Researcher: The site on this thiamine-binding protein domain-containing protein from Alphaproteobacteria is a helical surface where small nonpolar side chains lie among charged ones. How does a nanobody cover the greasy parts while accommodating the charges?

The target is: MKVELIIPALDNDGSDNSAVIEAAIKSFCKLYGGATVYEASGYWVNDAGHLYEDAVKVLVSAATKKEEAKEQLRGLAREVLAVTDQEAVFLSVGGEAEIIE

The starting nanobody is: EVQLLESGGGLVQPGGSLRLSCAASGFTFSKYSMSWVRQAPGKGPEWVSAIDHSGGTTDYADSVKGRFTISRDNSKNTLYLQMNSLRAEDTAVYYCAKDAFIYVNDGDYRGQGTLVTVSS

The predicted pose of the binder on its target:
Amino acid sequence: MKVELIIPALDNDGSDNSAVIEAAIKSFCKLYGGATVYEASGYWVNDAGHLYEDAVKVLVSAATKKEEAKEQLRGLAREVLAVTDQEAVFLSVGGEAEIIE
Amino acid sequence: EVQLLESGGGLVQPGGSLRLSCAASGFTFSKYSMSWVRQAPGKGPEWVSAIDHSGGTTDYADSVKGRFTISRDNSKNTLYLQMNSLRAEDTAVYYCAKDAFIYVNDGDYRGQGTLVTVSS
């Protein structure tokens, strides 16, 4: 099944997340045998109704065991949260989306 | 600057136990994964074990699995390695390392290490 992790290209203070993204790519290679990375734009609307856009990196790979992949990817999302100022990280395993806070 | 200070090594008979400690300073310990790496006399470095930032996920080399337990205390900025059922092959200098993520084991060795000798 498909595994996905989304990491913003910039942190909230404008600092570059490229080191975090590189570490996540290496983790995908270790865990899943490789990673495909593409760039995307993320959009959301805040409580005041303002539209925001972020550049993001979407990491994609394939896993064979769904529950193992969920636990692995949740762990990686928590590591991303620990080293960034992000309040939440999006992941998906086999089409099941999860937001880690 | 990152400082890592290993301790707890010594001479022990085969089958014995030791507990290693690594005191960390100069960075926010609770944000980073940590690992143990060992280097036997005349050999290159060998990864032993890793633990994630929270202590929730651990990983071990096959040669030590079931005998060694990695742990951390984030309130004391300290990493531990409990080594049980020690064998002569475990003789090495043990170093702790700071890692970006648990599955990325390319952090620098820091400090002098602590010598573990397993001999009858």

Modeller: It approaches mainly through CDR3, helped by CDR1 and CDR2. None of these binders has been made or tested; all structures and binding effects are predictions. Numbering is sequential along each chain, not by an antibody scheme.

Researcher: True or false: S33R, in CDR1, binds less tightly than the starting design.

Modeller: True, it is predicted to bind less tightly. Ser33 hydrogen-bonds to the target's Glu79. Arginine could in principle pair with that acid, but the variant has no reliable placement, perhaps because the long side chain lacks room.

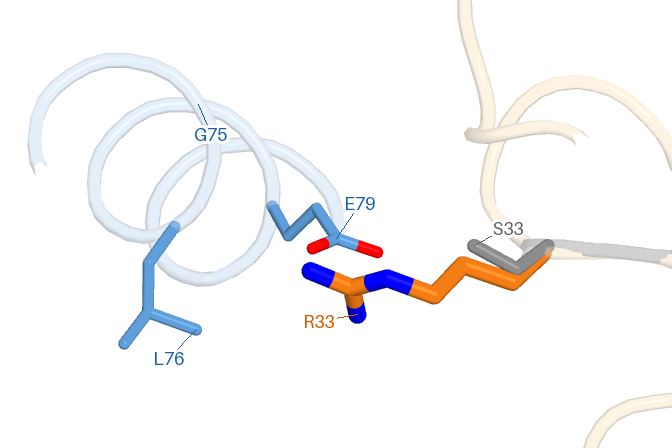
S33R overlaid on the earlier pose near target Gly75, Leu76 and Glu79, with the old side chain gray, the new one orange and target residues blue. These views use one predicted model apiece and draw its polar contacts as dashes; a bond that most other predictions lack is treated as absent in the text.

Researcher: Does H53G, in CDR2, strengthen or weaken the complex?

Modeller: It weakens the modelled complex. His53 rests against the target's Arg78, Glu79 and Ala82. With glycine the binding mode is uncertain, plausibly because that surface is gone and the loop is looser.

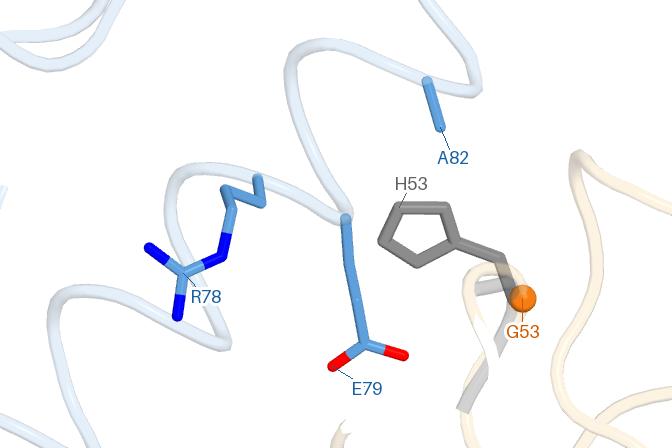
H53G overlaid on the earlier pose, with target Arg78, Glu79 and Ala82.

Researcher: If CDR3 carried Y103F, would binding get stronger?

Modeller: No, it is expected to weaken. Tyr103 lies against the target's Ser27, Lys30 and Leu31. Phenylalanine lacks only the hydroxyl, yet gives no dependable structure from which to read the cause.

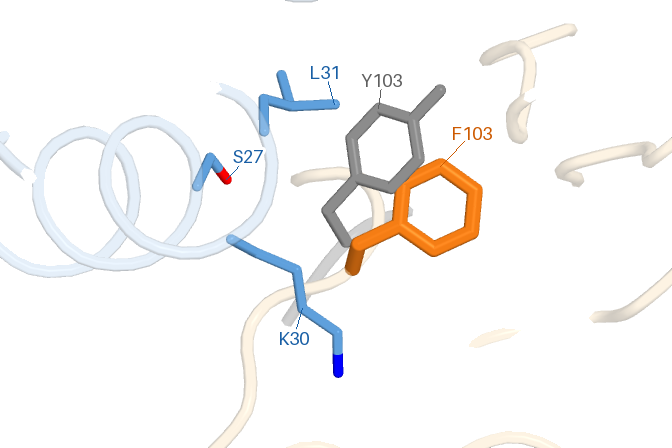
Y103F beside target Ser27, Lys30 and Leu31.

Researcher: I'm curious whether K31R, in CDR1, holds the target more firmly.

Modeller: No, less firmly, by prediction. Lys31 touches the target's Ala82. Arginine keeps the charge, but its placement is uncertain, so contacts don't explain the loss.

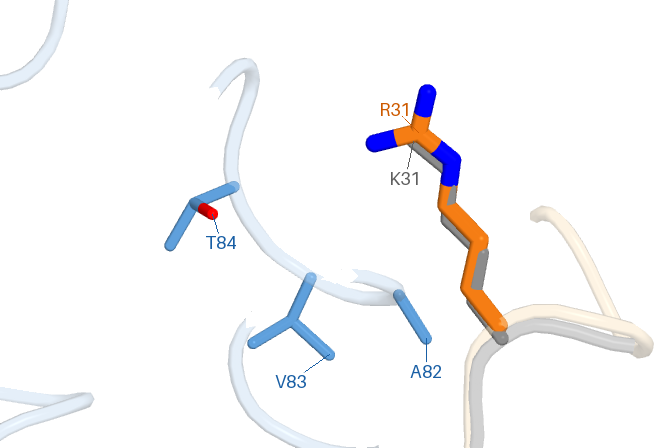
K31R beside target Ala82, Val83 and Thr84.

Researcher: True or false: the H53D variant binds less tightly.

Modeller: True, predicted binding falls. The ring that covers target Arg78, Glu79 and Ala82 is gone, and no clear pose emerges. Repulsion from Glu79 may offset any attraction to Arg78, though losing the ring could explain both aspartate and glycine.

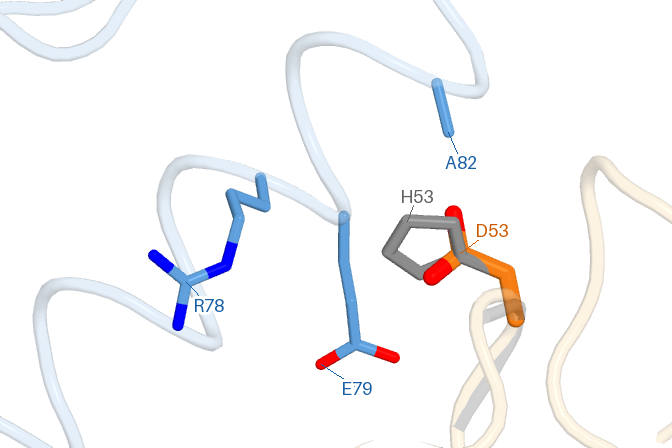
H53D overlaid on the earlier pose, with target Arg78, Glu79 and Ala82.

Researcher: Does D106Q, in CDR3, strengthen or weaken the complex?

Modeller: It is predicted to weaken it. Asp106 forms a salt bridge with the target's Lys26. The new geometry is unresolved, but a neutral amide cannot supply that charge pairing.

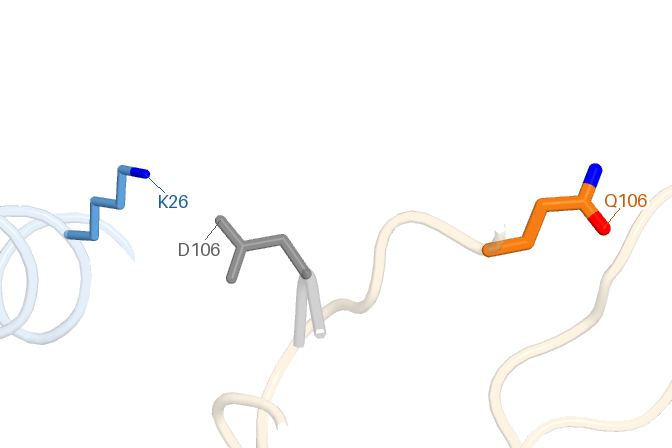
D106Q overlaid on the earlier pose, with target Lys26.

Researcher: With D106W instead, would binding get stronger?

Modeller: No, computed binding weakens, and the docking is again unsettled. Both replacements remove the charge facing the target's Lys26, which suggests that bulk is no substitute. The starting design remains the current lead.

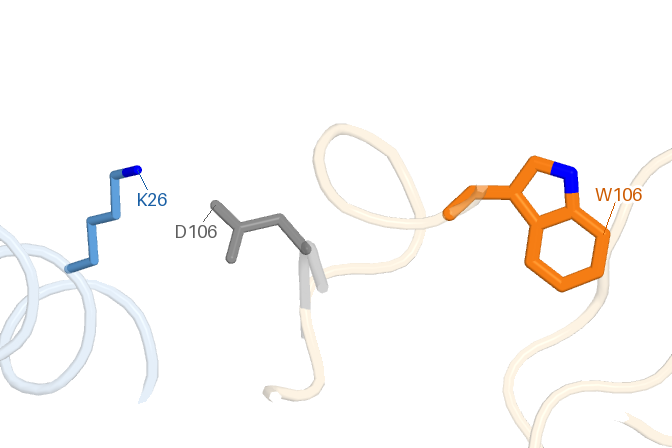
D106W overlaid on the earlier pose, with target Lys26.

Researcher: I wonder whether A100I, in CDR3, leaves the target more firmly bound.

Modeller: Yes, far more firmly in the prediction. Ala100 only grazes the target's Ala23 and Glu79, whereas Ile100 packs against Ala19 and Ala23. The binder's Phe101 also gains target Val20, and its Ile102 settles against target Glu79. The larger nonpolar side chain probably fills space over the small alanines. This variant becomes the current lead.

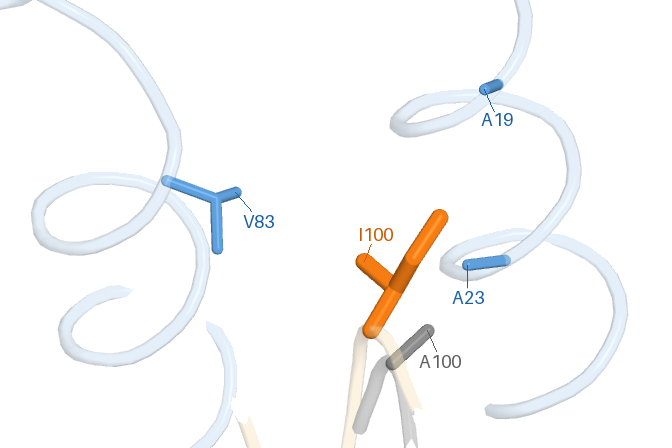
A100I beside target Ala19, Ala23 and Val83.

Researcher: True or false: adding I102R, in CDR3, loosens binding relative to that lead.

Modeller: True, predicted binding is far weaker. Ile102 both leans on the target's Glu79 and hydrogen-bonds to it through the backbone. Arginine yields no trustworthy pose, so it may disrupt that arrangement despite its complementary charge.

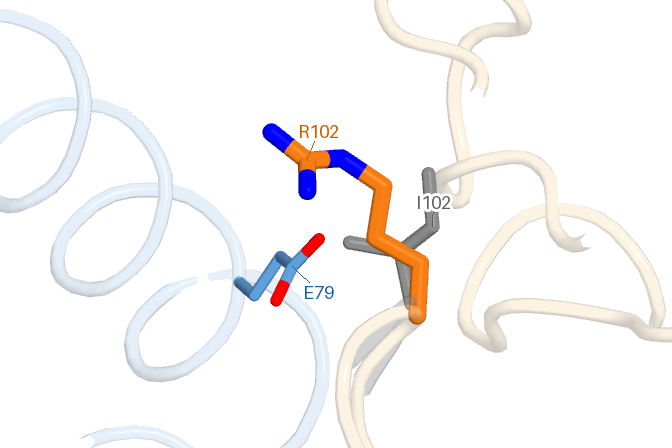
I102R beside target Glu79.

Researcher: Does Y103F strengthen or weaken the complex now that the binder has Ile100?

Modeller: It still weakens it in the model. Phe103 keeps the target's Ser27 and Leu31 but loses Lys30, suggesting that the hydroxyl helps the ring engage that lysine.

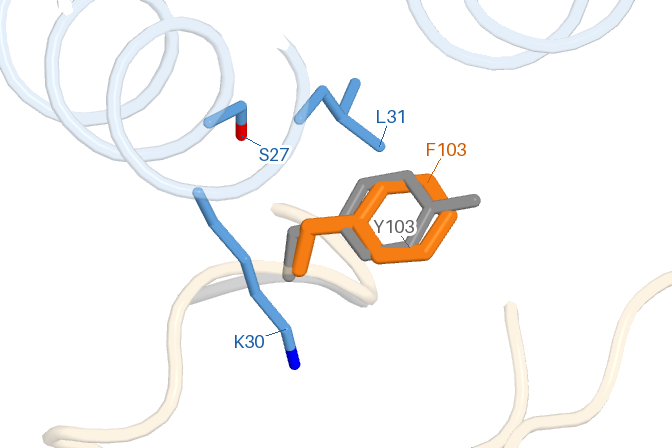
Y103F with target Ser27, Lys30 and Leu31.

Researcher: If the binder carried Y103P, would binding get stronger?

Modeller: No, it is expected to weaken greatly. Proline removes the ring lying on target Ser27, Lys30 and Leu31, and its constrained backbone may distort CDR3. The variant cannot be placed reliably.

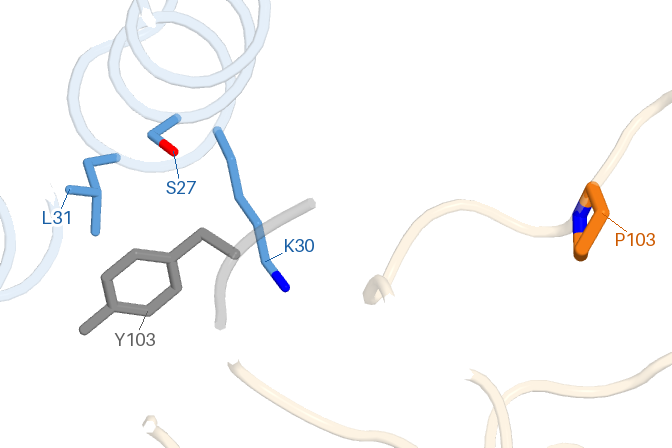
Y103P overlaid on the earlier pose, with target Ser27, Lys30 and Leu31.

Researcher: I'm curious whether S33A gives a firmer hold than the current lead.

Modeller: Yes, a far firmer predicted hold. Ser33's hydrogen bond to target Glu79 disappears, and Ala33 hardly meets that residue. The binder's Ile102 also stops packing there, while its Phe101 picks up target Val83, a contact also seen in the start. These changes don't fully explain the gain. Perhaps the hydroxyl costs more to strip of water than its bond repays. The current lead now carries S33A/A100I.

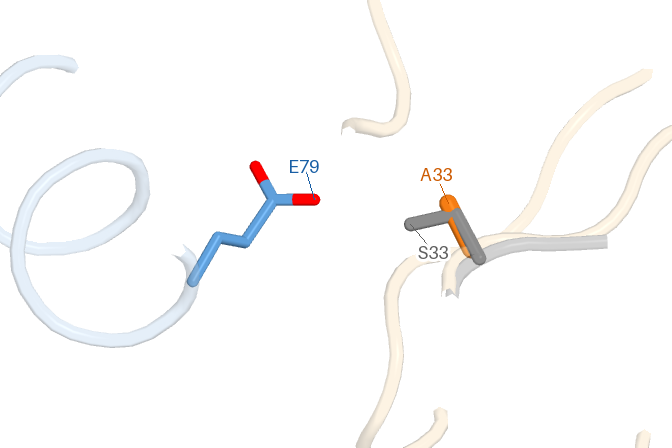
S33A beside target Glu79.

Researcher: True or false: K31N binds less tightly than this new lead.

Modeller: True, far less tightly, as computed. Asn31 keeps lysine's contact with the target's Ala82 and even adds a hydrogen bond to its backbone. The contacts leave the loss unexplained, and an extra hydrogen bond evidently guarantees nothing.

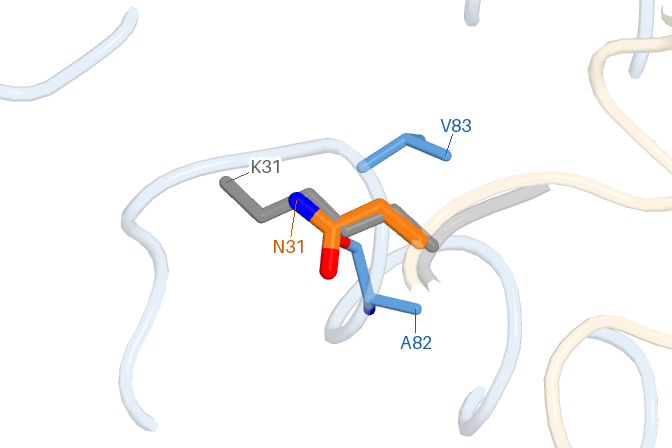
K31N beside target Ala82 and Val83.

Researcher: Does the reverse mutation I100A strengthen or weaken the complex?

Modeller: It weakens the predicted complex. Alanine loses the target's Ala19 and only brushes Ala23, while the binder's Phe101 loses target Val20. This step supports a contribution from isoleucine even with S33A present.

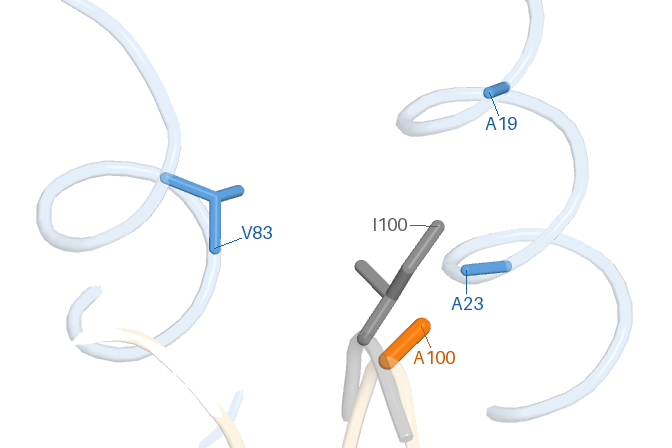
I100A beside target Ala19, Ala23 and Val83.

Researcher: Would binding get stronger with Y103I?

Modeller: No, modelled binding weakens. Ile103 keeps target Ser27, Lys30 and Leu31 and adds a backbone hydrogen bond to Lys30, while the binder's Val104 gains Ser27. However, Asp59 in the binder's CDR2 loses its salt bridge to Lys30, and its Phe101 loses target Val20 and Val83. The local fit seems to come at a cost elsewhere.

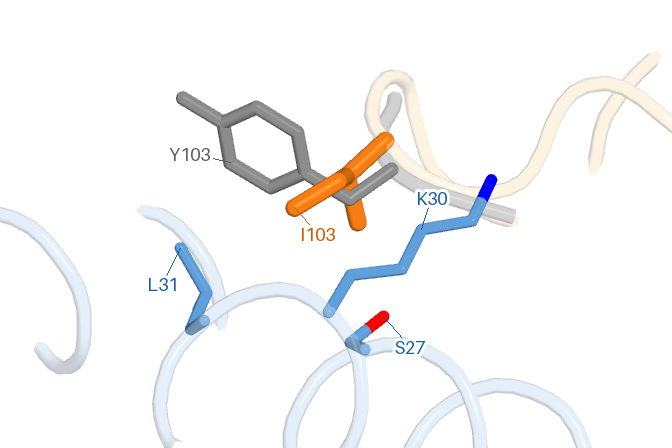
Y103I beside target Ser27, Lys30 and Leu31.

Researcher: I wonder whether N105W, in CDR3, holds the target more firmly.

Modeller: No, much less firmly, by prediction. Asn105 skims the target's Lys30, and tryptophan finds no lasting contact. The binder's Phe101 loses target Val83, and its Asp106 loses the bridge to target Lys26, so the bulk may displace the loop.

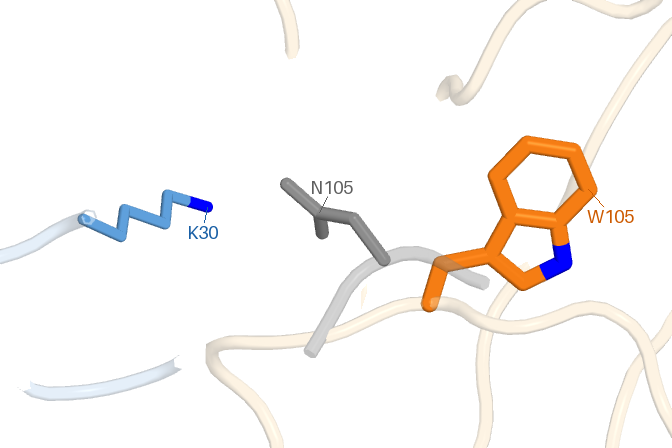
N105W beside target Lys30.

Researcher: True or false: Y103W binds less tightly than the current lead.

Modeller: True, predicted affinity drops. Tryptophan touches target Ser27, Lys30 and Leu31 just as tyrosine does, so the contacts offer no explanation.

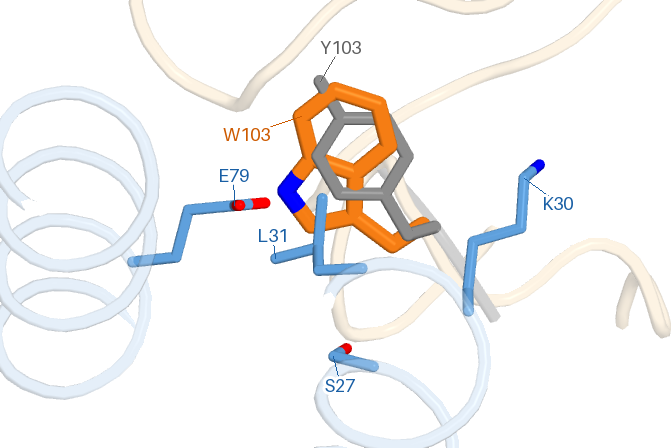
Y103W beside target Ser27, Lys30, Leu31 and Glu79.

Researcher: Does Y32S, in CDR1, strengthen or weaken the complex?

Modeller: It greatly weakens it in the prediction. Tyr32 covers the target's Val83. Serine is probably too small and polar to do so, though the variant's structure is too uncertain to confirm that.

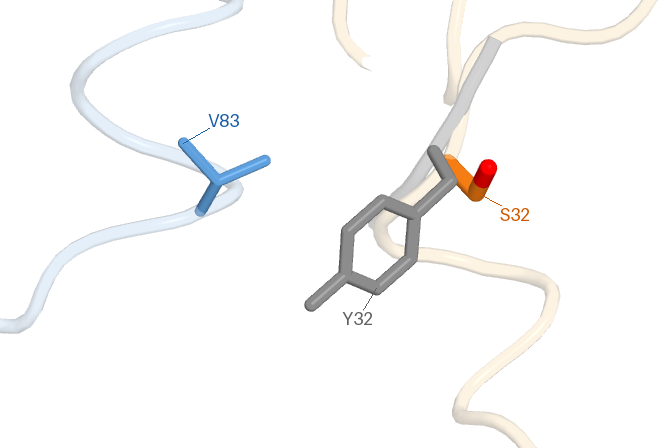
Y32S beside target Val83.

Researcher: If the binder carried Y103V, would binding get stronger?

Modeller: No, it is expected to be far weaker. Valine keeps tyrosine's partners and adds a backbone hydrogen bond to target Lys30, while the binder's Val104 trades target Ala23 for Ser27. Binder Asp59 loses its bridge to Lys30, and binder Phe101 loses target Val83. As with isoleucine, a shorter, beta-branched side chain may shift how the loop sits.

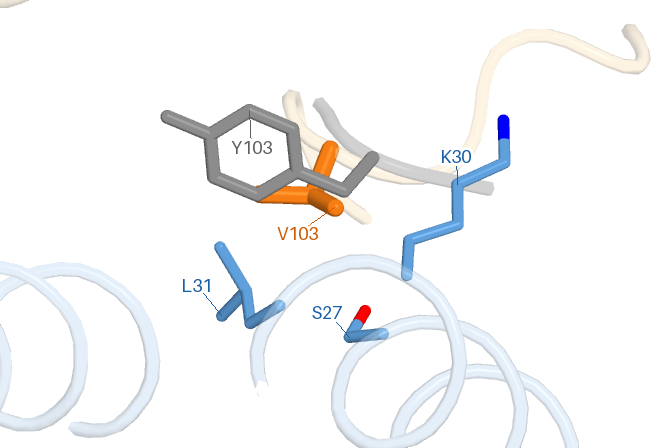
Y103V beside target Ser27, Lys30 and Leu31.

Researcher: Which design ranks highest overall?

Modeller: The S33A/A100I variant, predicted to bind far better than the start, with moderate confidence in its modelled interface.

Its sequence is: EVQLLESGGGLVQPGGSLRLSCAASGFTFSKYAMSWVRQAPGKGPEWVSAIDHSGGTTDYADSVKGRFTISRDNSKNTLYLQMNSLRAEDTAVYYCAKDIFIYVNDGDYRGQGTLVTVSS

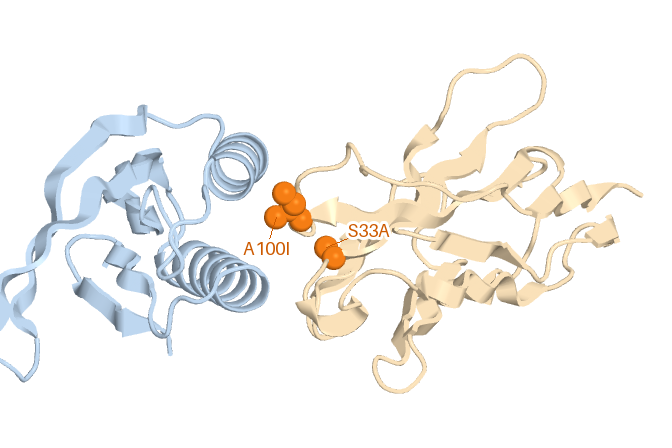
The whole final complex, with the target pale blue, the binder pale orange and the S33A/A100I side chains as orange spheres.

Researcher: What does this target want from a binder?

Modeller: The predictions favor a nonpolar center in CDR3: Ile100 over target Ala19 and Ala23, Val104 on Ala23, and Phe101 spanning target Val20, Ala23, Ala24, Leu76, Glu79, Val80 and Val83. Beside these, the binder's Ile102 offers its backbone to target Glu79, and its Tyr103 outperforms every replacement tried against target Ser27, Lys30 and Leu31.

Around that center, they favor a small nonpolar alanine at binder position 33, with binder Lys31, Tyr32 and His53 covering the target helix around Ala82. The binder's acids, Asp59 and Asp106, pair with target Lys30 and Lys26 respectively.

They disfavor arginine at binder positions 31, 33 and 102, asparagine at 31, tryptophan at 105, and removing the rings at 32 and 53 or the charge at 106. A new local hydrogen bond is a poor trade when packing and salt bridges are lost elsewhere.